Student: The target is a bacterial [ribosomal protein bS18]-alanine N-acetyltransferase, with this sequence: MREIIAIERDSFPSPWSENLFRGEMTNSIARMLVGRVERLPGKPIAGYVVYWRVADEMHLHNIAVRKDQRRKRVAFLLLREAIRASRSEGARWVTLEVRRSNLPAQNLYEKFGFSVKGVRPGYYPDTGEDALIFWADLDRIRPEGEHPSEPANKE

The starting design is an 86-residue minibinder: SNGFEKLKPKEKKVLLKHYRRLREKLLSEEITTKEQLEKEIKKALEEIVKELGSVSPEALNIMKAIFTEAGNAVLRKVQNKGRSRR

Computed backbone of the complex, before any changes:
Amino acid sequence: MREIIAIERDSFPSPWSENLFRGEMTNSIARMLVGRVERLPGKPIAGYVVYWRVADEMHLHNIAVRKDQRRKRVAFLLLREAIRASRSEGARWVTLEVRRSNLPAQNLYEKFGFSVKGVRPGYYPDTGEDALIFWADLDRIRPEGEHPSEPANKE
Amino acid sequence: SNGFEKLKPKEKKVLLKHYRRLREKLLSEEITTKEQLEKEIKKALEEIVKELGSVSPEALNIMKAIFTEAGNAVLRKVQNKGRSRR
Repeated sequence: MREIIAIERDSFPSPWSENLFRGEMTNSIARMLVGRVERLPGKPIAGYVVYWRVADEMHLHNIAVRKDQRRKRVAFLLLREAIRASRSEGARWVTLEVRRSNLPAQNLYEKFGFSVKGVRPGYYPDTGEDALIFWADLDRIRPEGEHPSEPANKE
Repeated sequence: SNGFEKLKPKEKKVLLKHYRRLREKLLSEEITTKEQLEKEIKKALEEIVKELGSVSPEALNIMKAIFTEAGNAVLRKVQNKGRSRR
């Protein structure tokens, strides 16, 4: 938990609280994946993803990567595994909200086949910034945005 | 799984339409309390039965479980300022 909170605080201006993370761990619709740096002593957490599985939908809620592990495909691999796991549970659709200003995240999602379907005005209370609403059809997703010549280095 | 896959195709489609409406009401803070959520879930189930004409007790229980579990989760997340960190 400590490593996750440290990554969260370093990644976002309005970080999730420890209480919120613990709540997700007891939430039956919530899923969490953790990536570790296997080559380092203690195998520290490189990043994490939190998402919900509801009916045939996957709702991505949080994804973050430790500062020194950014631009190493960690976010791409975490998202790919979350999508694969959701599809194996019967998901057909994925949705998420992303800040209008967060172009790197938007580019990552577009590689997976997401597209903008709407806007939530003023969704982020810390800045008043809008959220873009992204959706993807998992039956049409090919995470082959990781084609051998195009690695996911924009996390 | 919470039984969604046991629903008939038309039941799945109608359920998802109403769930997305409920989710939007929670995210927009049109409803903000557990009591309001319970009333909205009851209203949604009544509209689903009217739209489909008839729904088995088992299918209604599945739908209610999905609305309740997911609705409470969204409500808790909005109340705790746990909006998406993107």

Where do they meet?

Tutor: Binder helices 1 and 3 lie against target strands bearing W52, V54, E57, H59, H61 and E97. The binder's N-terminal loop reaches target A55 and D56, and its C-terminal tail reaches target F12. All structures and binding effects here are computed, not measured.

Student: What does the binder mutation K77F do?

Tutor: K77, in helix 3, lies against target W52 and hydrogen-bonds to target H61. Phenylalanine is expected to help greatly, and this variant becomes the running best. The ring gives up that bond but touches target W16, L20, W52 and H61, a largely hydrophobic pocket that probably suits it better than a charge. Binder N80 and R83 also gain hydrogen bonds.

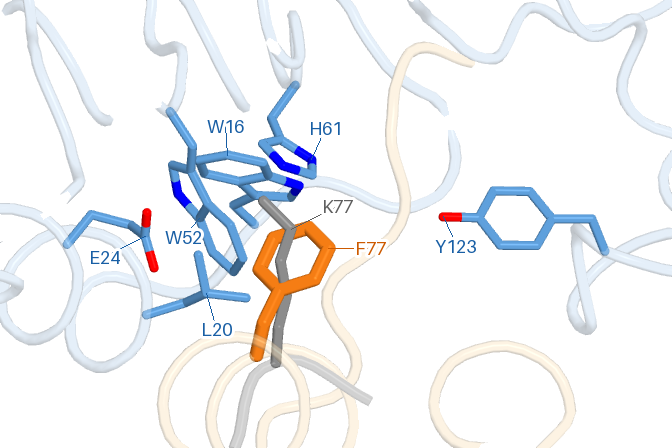
K77F, with the old side chain gray, the new one orange, and target residues including W16, L20, W52 and H61 blue. Here and below, any dashes link polar atoms that lie close in one sampled model; a bond that most other predictions lack is treated as absent in the text.

Student: And L16Y?

Tutor: L16, in helix 1, rests on target E57. This mutation is expected to hurt badly. Tyrosine keeps that contact and hydrogen-bonds to target D56, so the contacts leave the loss unexplained.

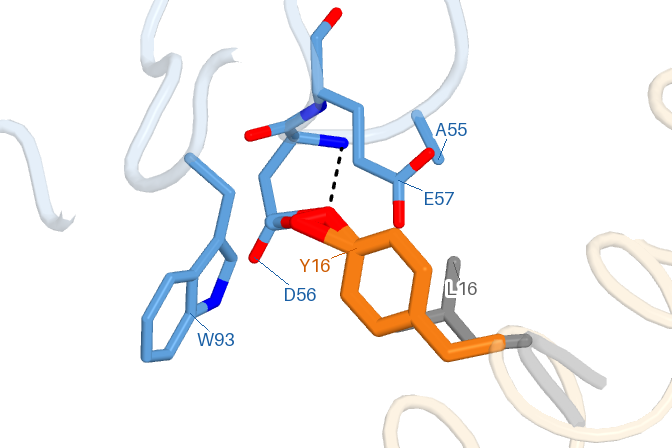
L16Y beside target D56 and E57.

Student: What about R85K, in the tail?

Tutor: R85 hydrogen-bonds through its backbone to target H61 and Y124. Little change is expected, so arginine stays. Lysine keeps the H61 bond and reaches target F12, S14, W16 and N62, gains perhaps offset by losing the Y124 bond and approaching the target's positive R99.

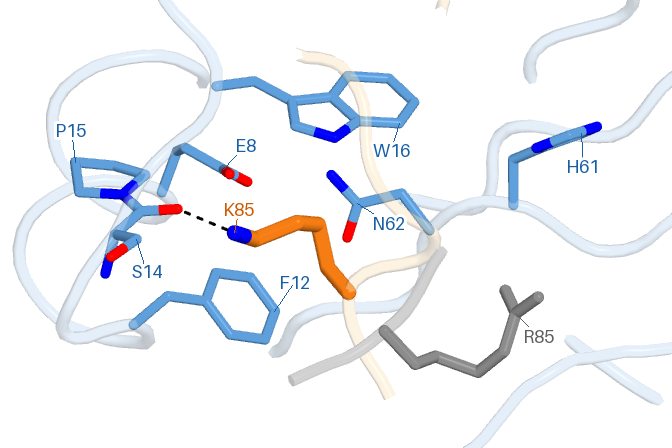
R85K among target F12, W16, H61 and N62.

Student: How does F4L fare?

Tutor: F4, in the N-terminal loop, covers target A55 and D56. Leucine is expected to hurt a great deal. It touches only A55, and binder N80 and S84 lose hydrogen bonds. The broader ring may help seat the whole binder.

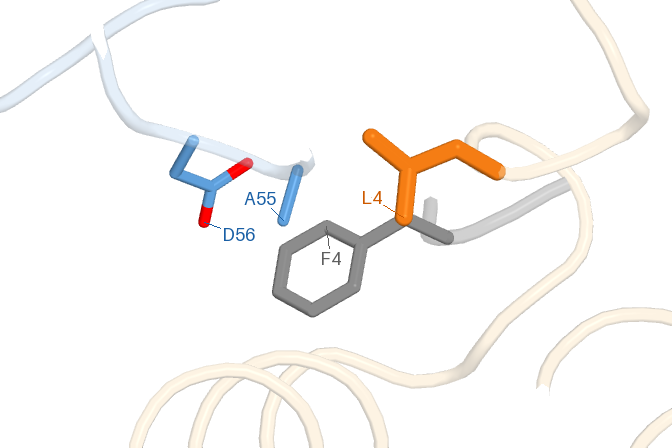
F4L beside target A55 and D56.

Student: And R85N?

Tutor: Again, R85 makes backbone bonds to target H61 and Y124. Asparagine is expected to help, and joins K77F in the running best. It keeps both bonds and adds one to the backbone of target E97, though binder F77 loses contact with H61. A short, neutral amide may fit this polar spot better than a long cation.

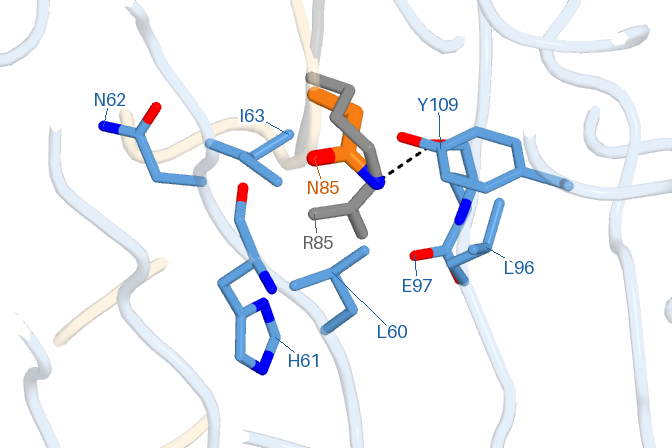
R85N near target H61 and E97.

Student: What happens with K81G?

Tutor: K81, just past helix 3, only grazes target L20. The prediction is essentially unchanged, and lysine is retained. Glycine has the same marginal contact, suggesting that this side chain contributes little.

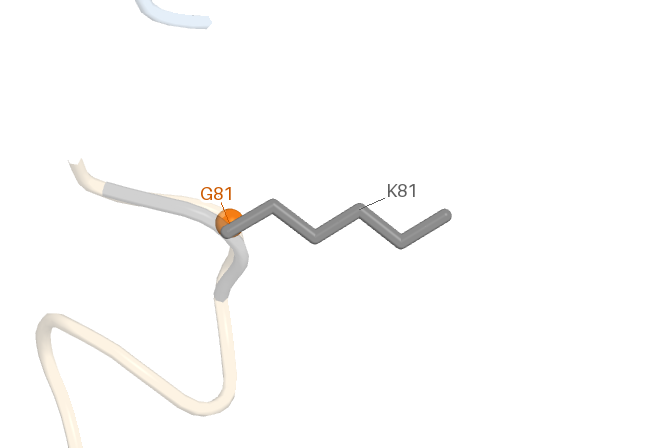
K81G, with no target residue close enough to draw.

Student: And R86Q?

Tutor: In the running best, the terminal R86 forms a salt bridge with target E8 and touches target F12, S14, P15, W16 and Y124. The swap is expected to be neutral and is not kept. Glutamine instead meets target L60, E97, N102 and Y109, apparently trading one set of contacts for a comparable one.

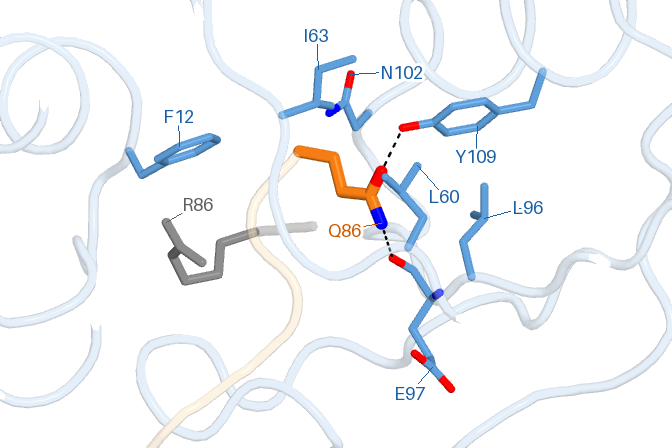
R86Q, with the old binder overlaid on the new pose, near target F12, L60, E97 and Y109.

Student: What does F77M do?

Tutor: F77 now sits against target W16, L20 and W52. Methionine is expected to hurt. It touches target W16, W52 and H61 but misses L20, and a flexible chain probably fills this pocket less well than a ring.

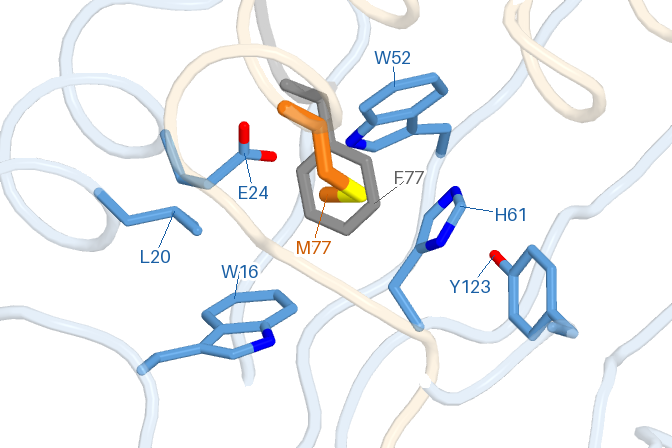
F77M among target W16, L20, W52 and H61.

Student: How about E24W?

Tutor: E24, in helix 1, forms a salt bridge with target R120. No real difference is expected, so glutamate remains. Tryptophan lies against that arginine and binder L27 reaches target Y123, so packing may make up for the lost charge pair.

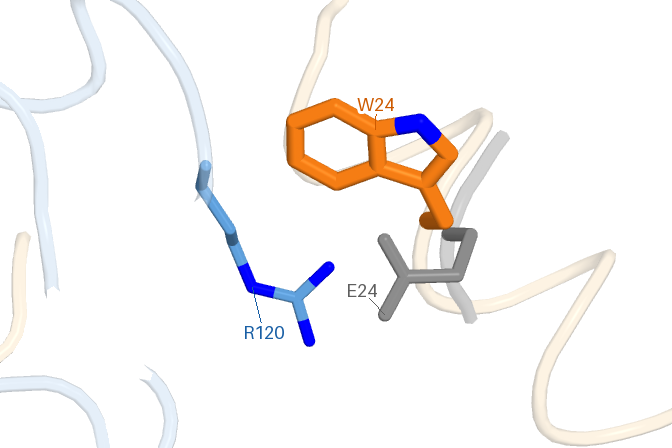
E24W beside target R120.

Student: And L16F?

Tutor: L16 still touches target E57. Phenylalanine is expected to hurt severely. It adds contacts with target W93 and W135, but binder R20 loses its salt bridge to E57. Together with L16Y, this suggests that an aromatic ring is too bulky here.

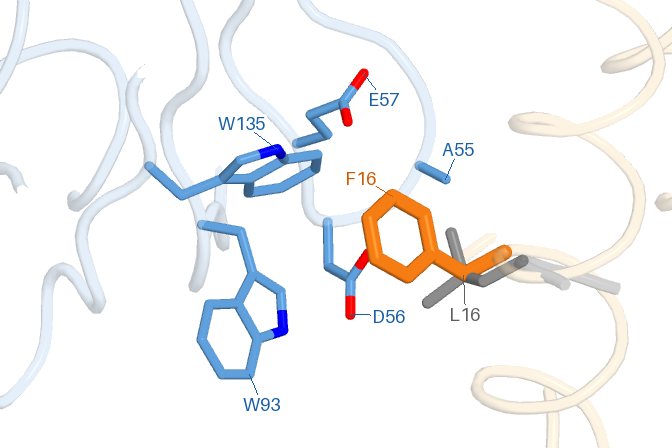
L16F near target E57, W93 and W135.

Student: What about I66W?

Tutor: I66, in helix 3, just brushes target V54. The mutation is expected to hurt greatly. Tryptophan makes fuller contact with V54, but binder F4, L16 and R20 lose their packing against target D56, E57 and W135, respectively. Its bulk probably displaces the neighbouring interface.

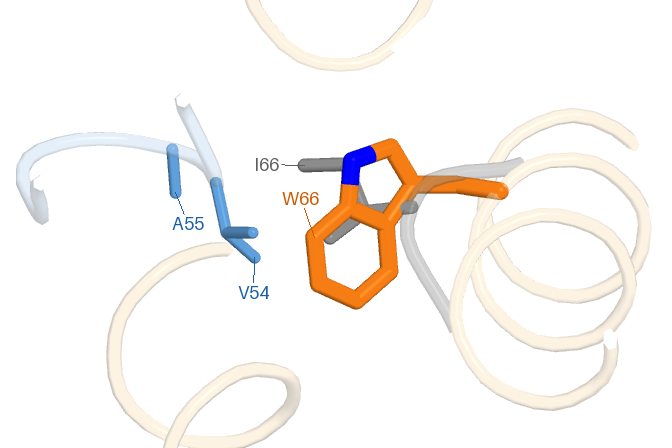
I66W beside target V54 and A55.

Student: How does S84H fare?

Tutor: S84, in the tail, hydrogen-bonds to target H61 and, through its backbone, to target Y123 and Y124. Histidine is expected to hurt. It keeps those bonds and adds others to target E97 and Y123, so the contacts offer no clear cause, though crowding is possible.

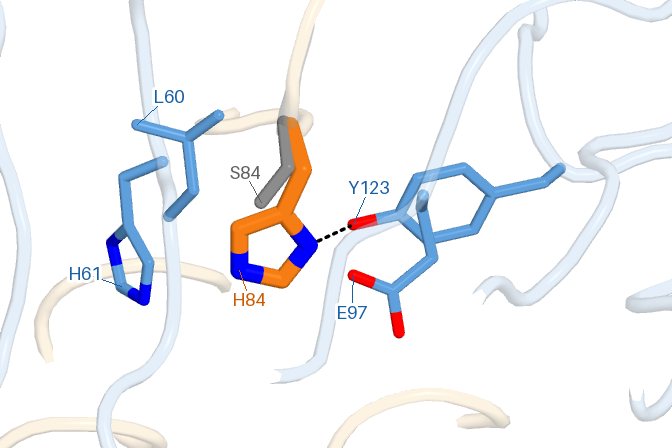
S84H among target H61, E97 and Y123.

Student: And L27E?

Tutor: L27, in helix 1, leans on target R120. Putting glutamate there is expected to hurt. It forms a salt bridge with R120, but binder R23 loses its own to target E97, and binder Y19 leaves target H59. The new pair seems to cost more than it brings.

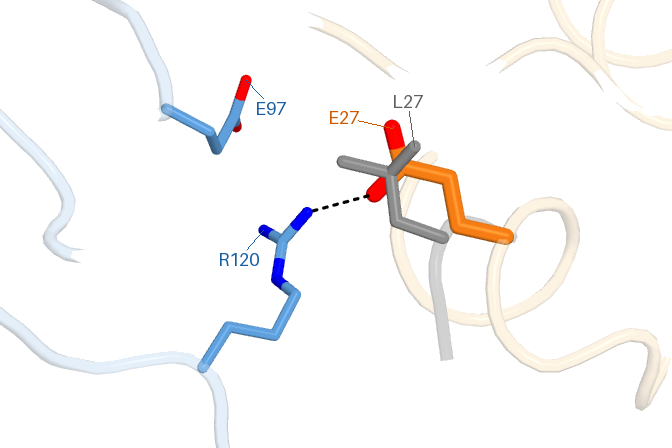
L27E near target E97 and R120.

Student: What does N80S do?

Tutor: N80, in helix 3, hydrogen-bonds to target N19 and touches target L20. Predicted binding holds level, and asparagine stays. Serine keeps only the L20 contact, while binder R86 gains contacts with target I63 and A105 that may compensate.

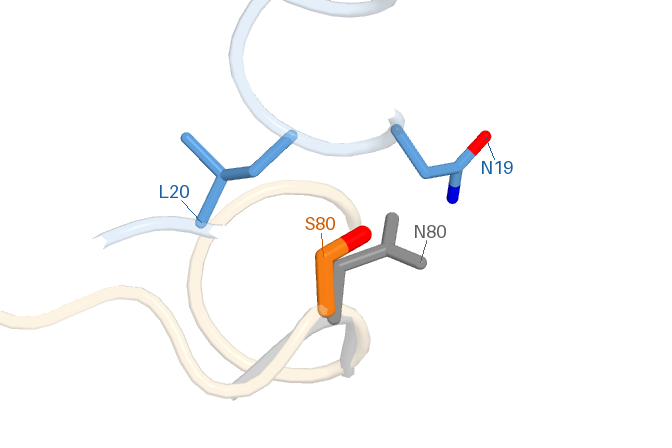
N80S beside target N19 and L20.

Student: What about A73Y?

Tutor: A73, in helix 3, nestles against target I29 and W52. Tyrosine is expected neither to help nor to hurt, and is not adopted. It keeps both contacts and reaches target N27 and S28, but binder S84 loses its bond to target H61, possibly cancelling the gain.

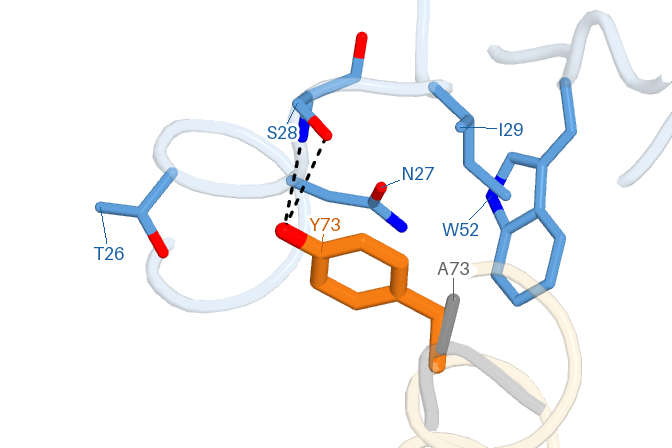
A73Y near target N27, S28, I29 and W52.

Student: And V74T?

Tutor: V74, also in helix 3, touches target W52. This mutation is expected to help, and enters the running best. Threonine touches the same residue, so the contacts do not explain the gain. Its similar shape with an added hydroxyl might suit a partly exposed position.

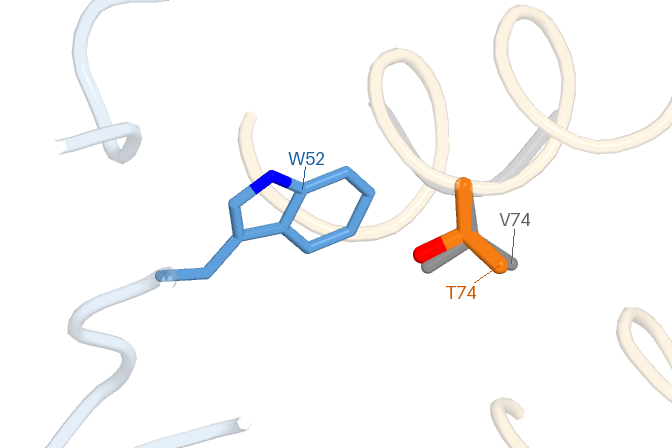
V74T beside target W52.

Student: How about F77Y?

Tutor: F77 here contacts target W16, L20, W52 and H61. The two variants are expected to bind about equally, so phenylalanine stays. Tyrosine keeps all those contacts, suggesting that the ring is what matters, while binder S84 shifts a hydrogen bond from target H61 to Y123.

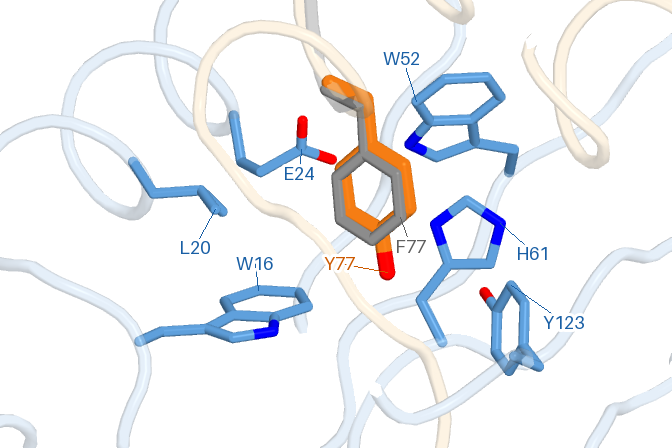
F77Y among target W16, L20, W52 and H61.

Student: And F4D?

Tutor: F4 rests on target A55 and D56. Aspartate is expected to hurt. It keeps the A55 contact but puts a negative charge near D56. Repulsion and the missing ring probably outweigh a new salt bridge from binder K12 to that same target residue.

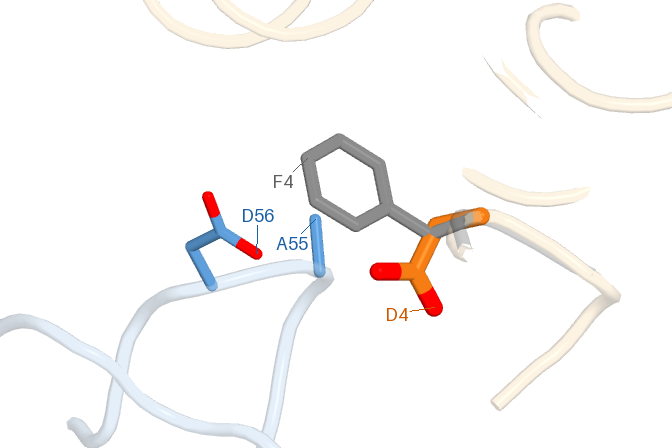
F4D beside target A55 and D56.

Student: Which variant is best overall?

Tutor: The one combining K77F, R85N and V74T, which is predicted to bind far better than the start, with a confidently modelled interface. Its sequence is: SNGFEKLKPKEKKVLLKHYRRLREKLLSEEITTKEQLEKEIKKALEEIVKELGSVSPEALNIMKAIFTEAGNATLRFVQNKGRSNR

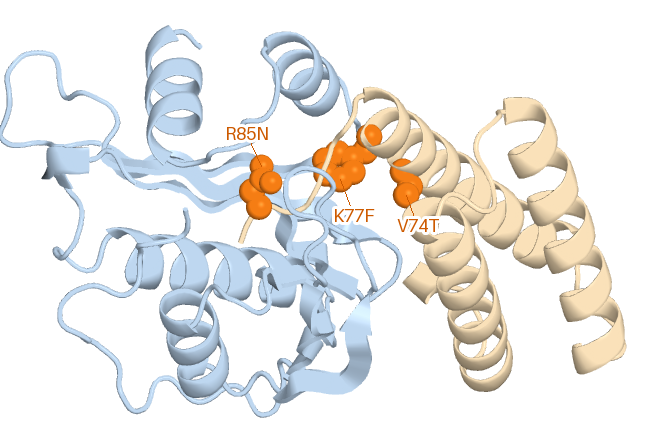
The final complex, with the target pale blue, the binder pale orange, and the side chains changed by V74T, K77F and R85N as orange spheres.

Student: What does this target want from a binder?

Tutor: Above all, the predictions favor an aromatic ring, phenylalanine or tyrosine, at binder position 77, against target W16, L20, W52 and H61. They also favor threonine at 74 against target W52, asparagine at 85 along the backbone of target H61, and phenylalanine at 4 over target A55 and D56. The salt bridges from binder R20 and R23 to target E57 and E97 look worth preserving, although no variant tests them alone.

Binder positions 24, 73, 80, 81 and 86 accept the substitutions tried without predicted benefit. The predictions disfavor aromatic rings at 16, tryptophan at 66, histidine at 84, glutamate at 27, and leucine or aspartate at 4. Several of those add local contacts, so a new contact should be weighed against what it disturbs elsewhere.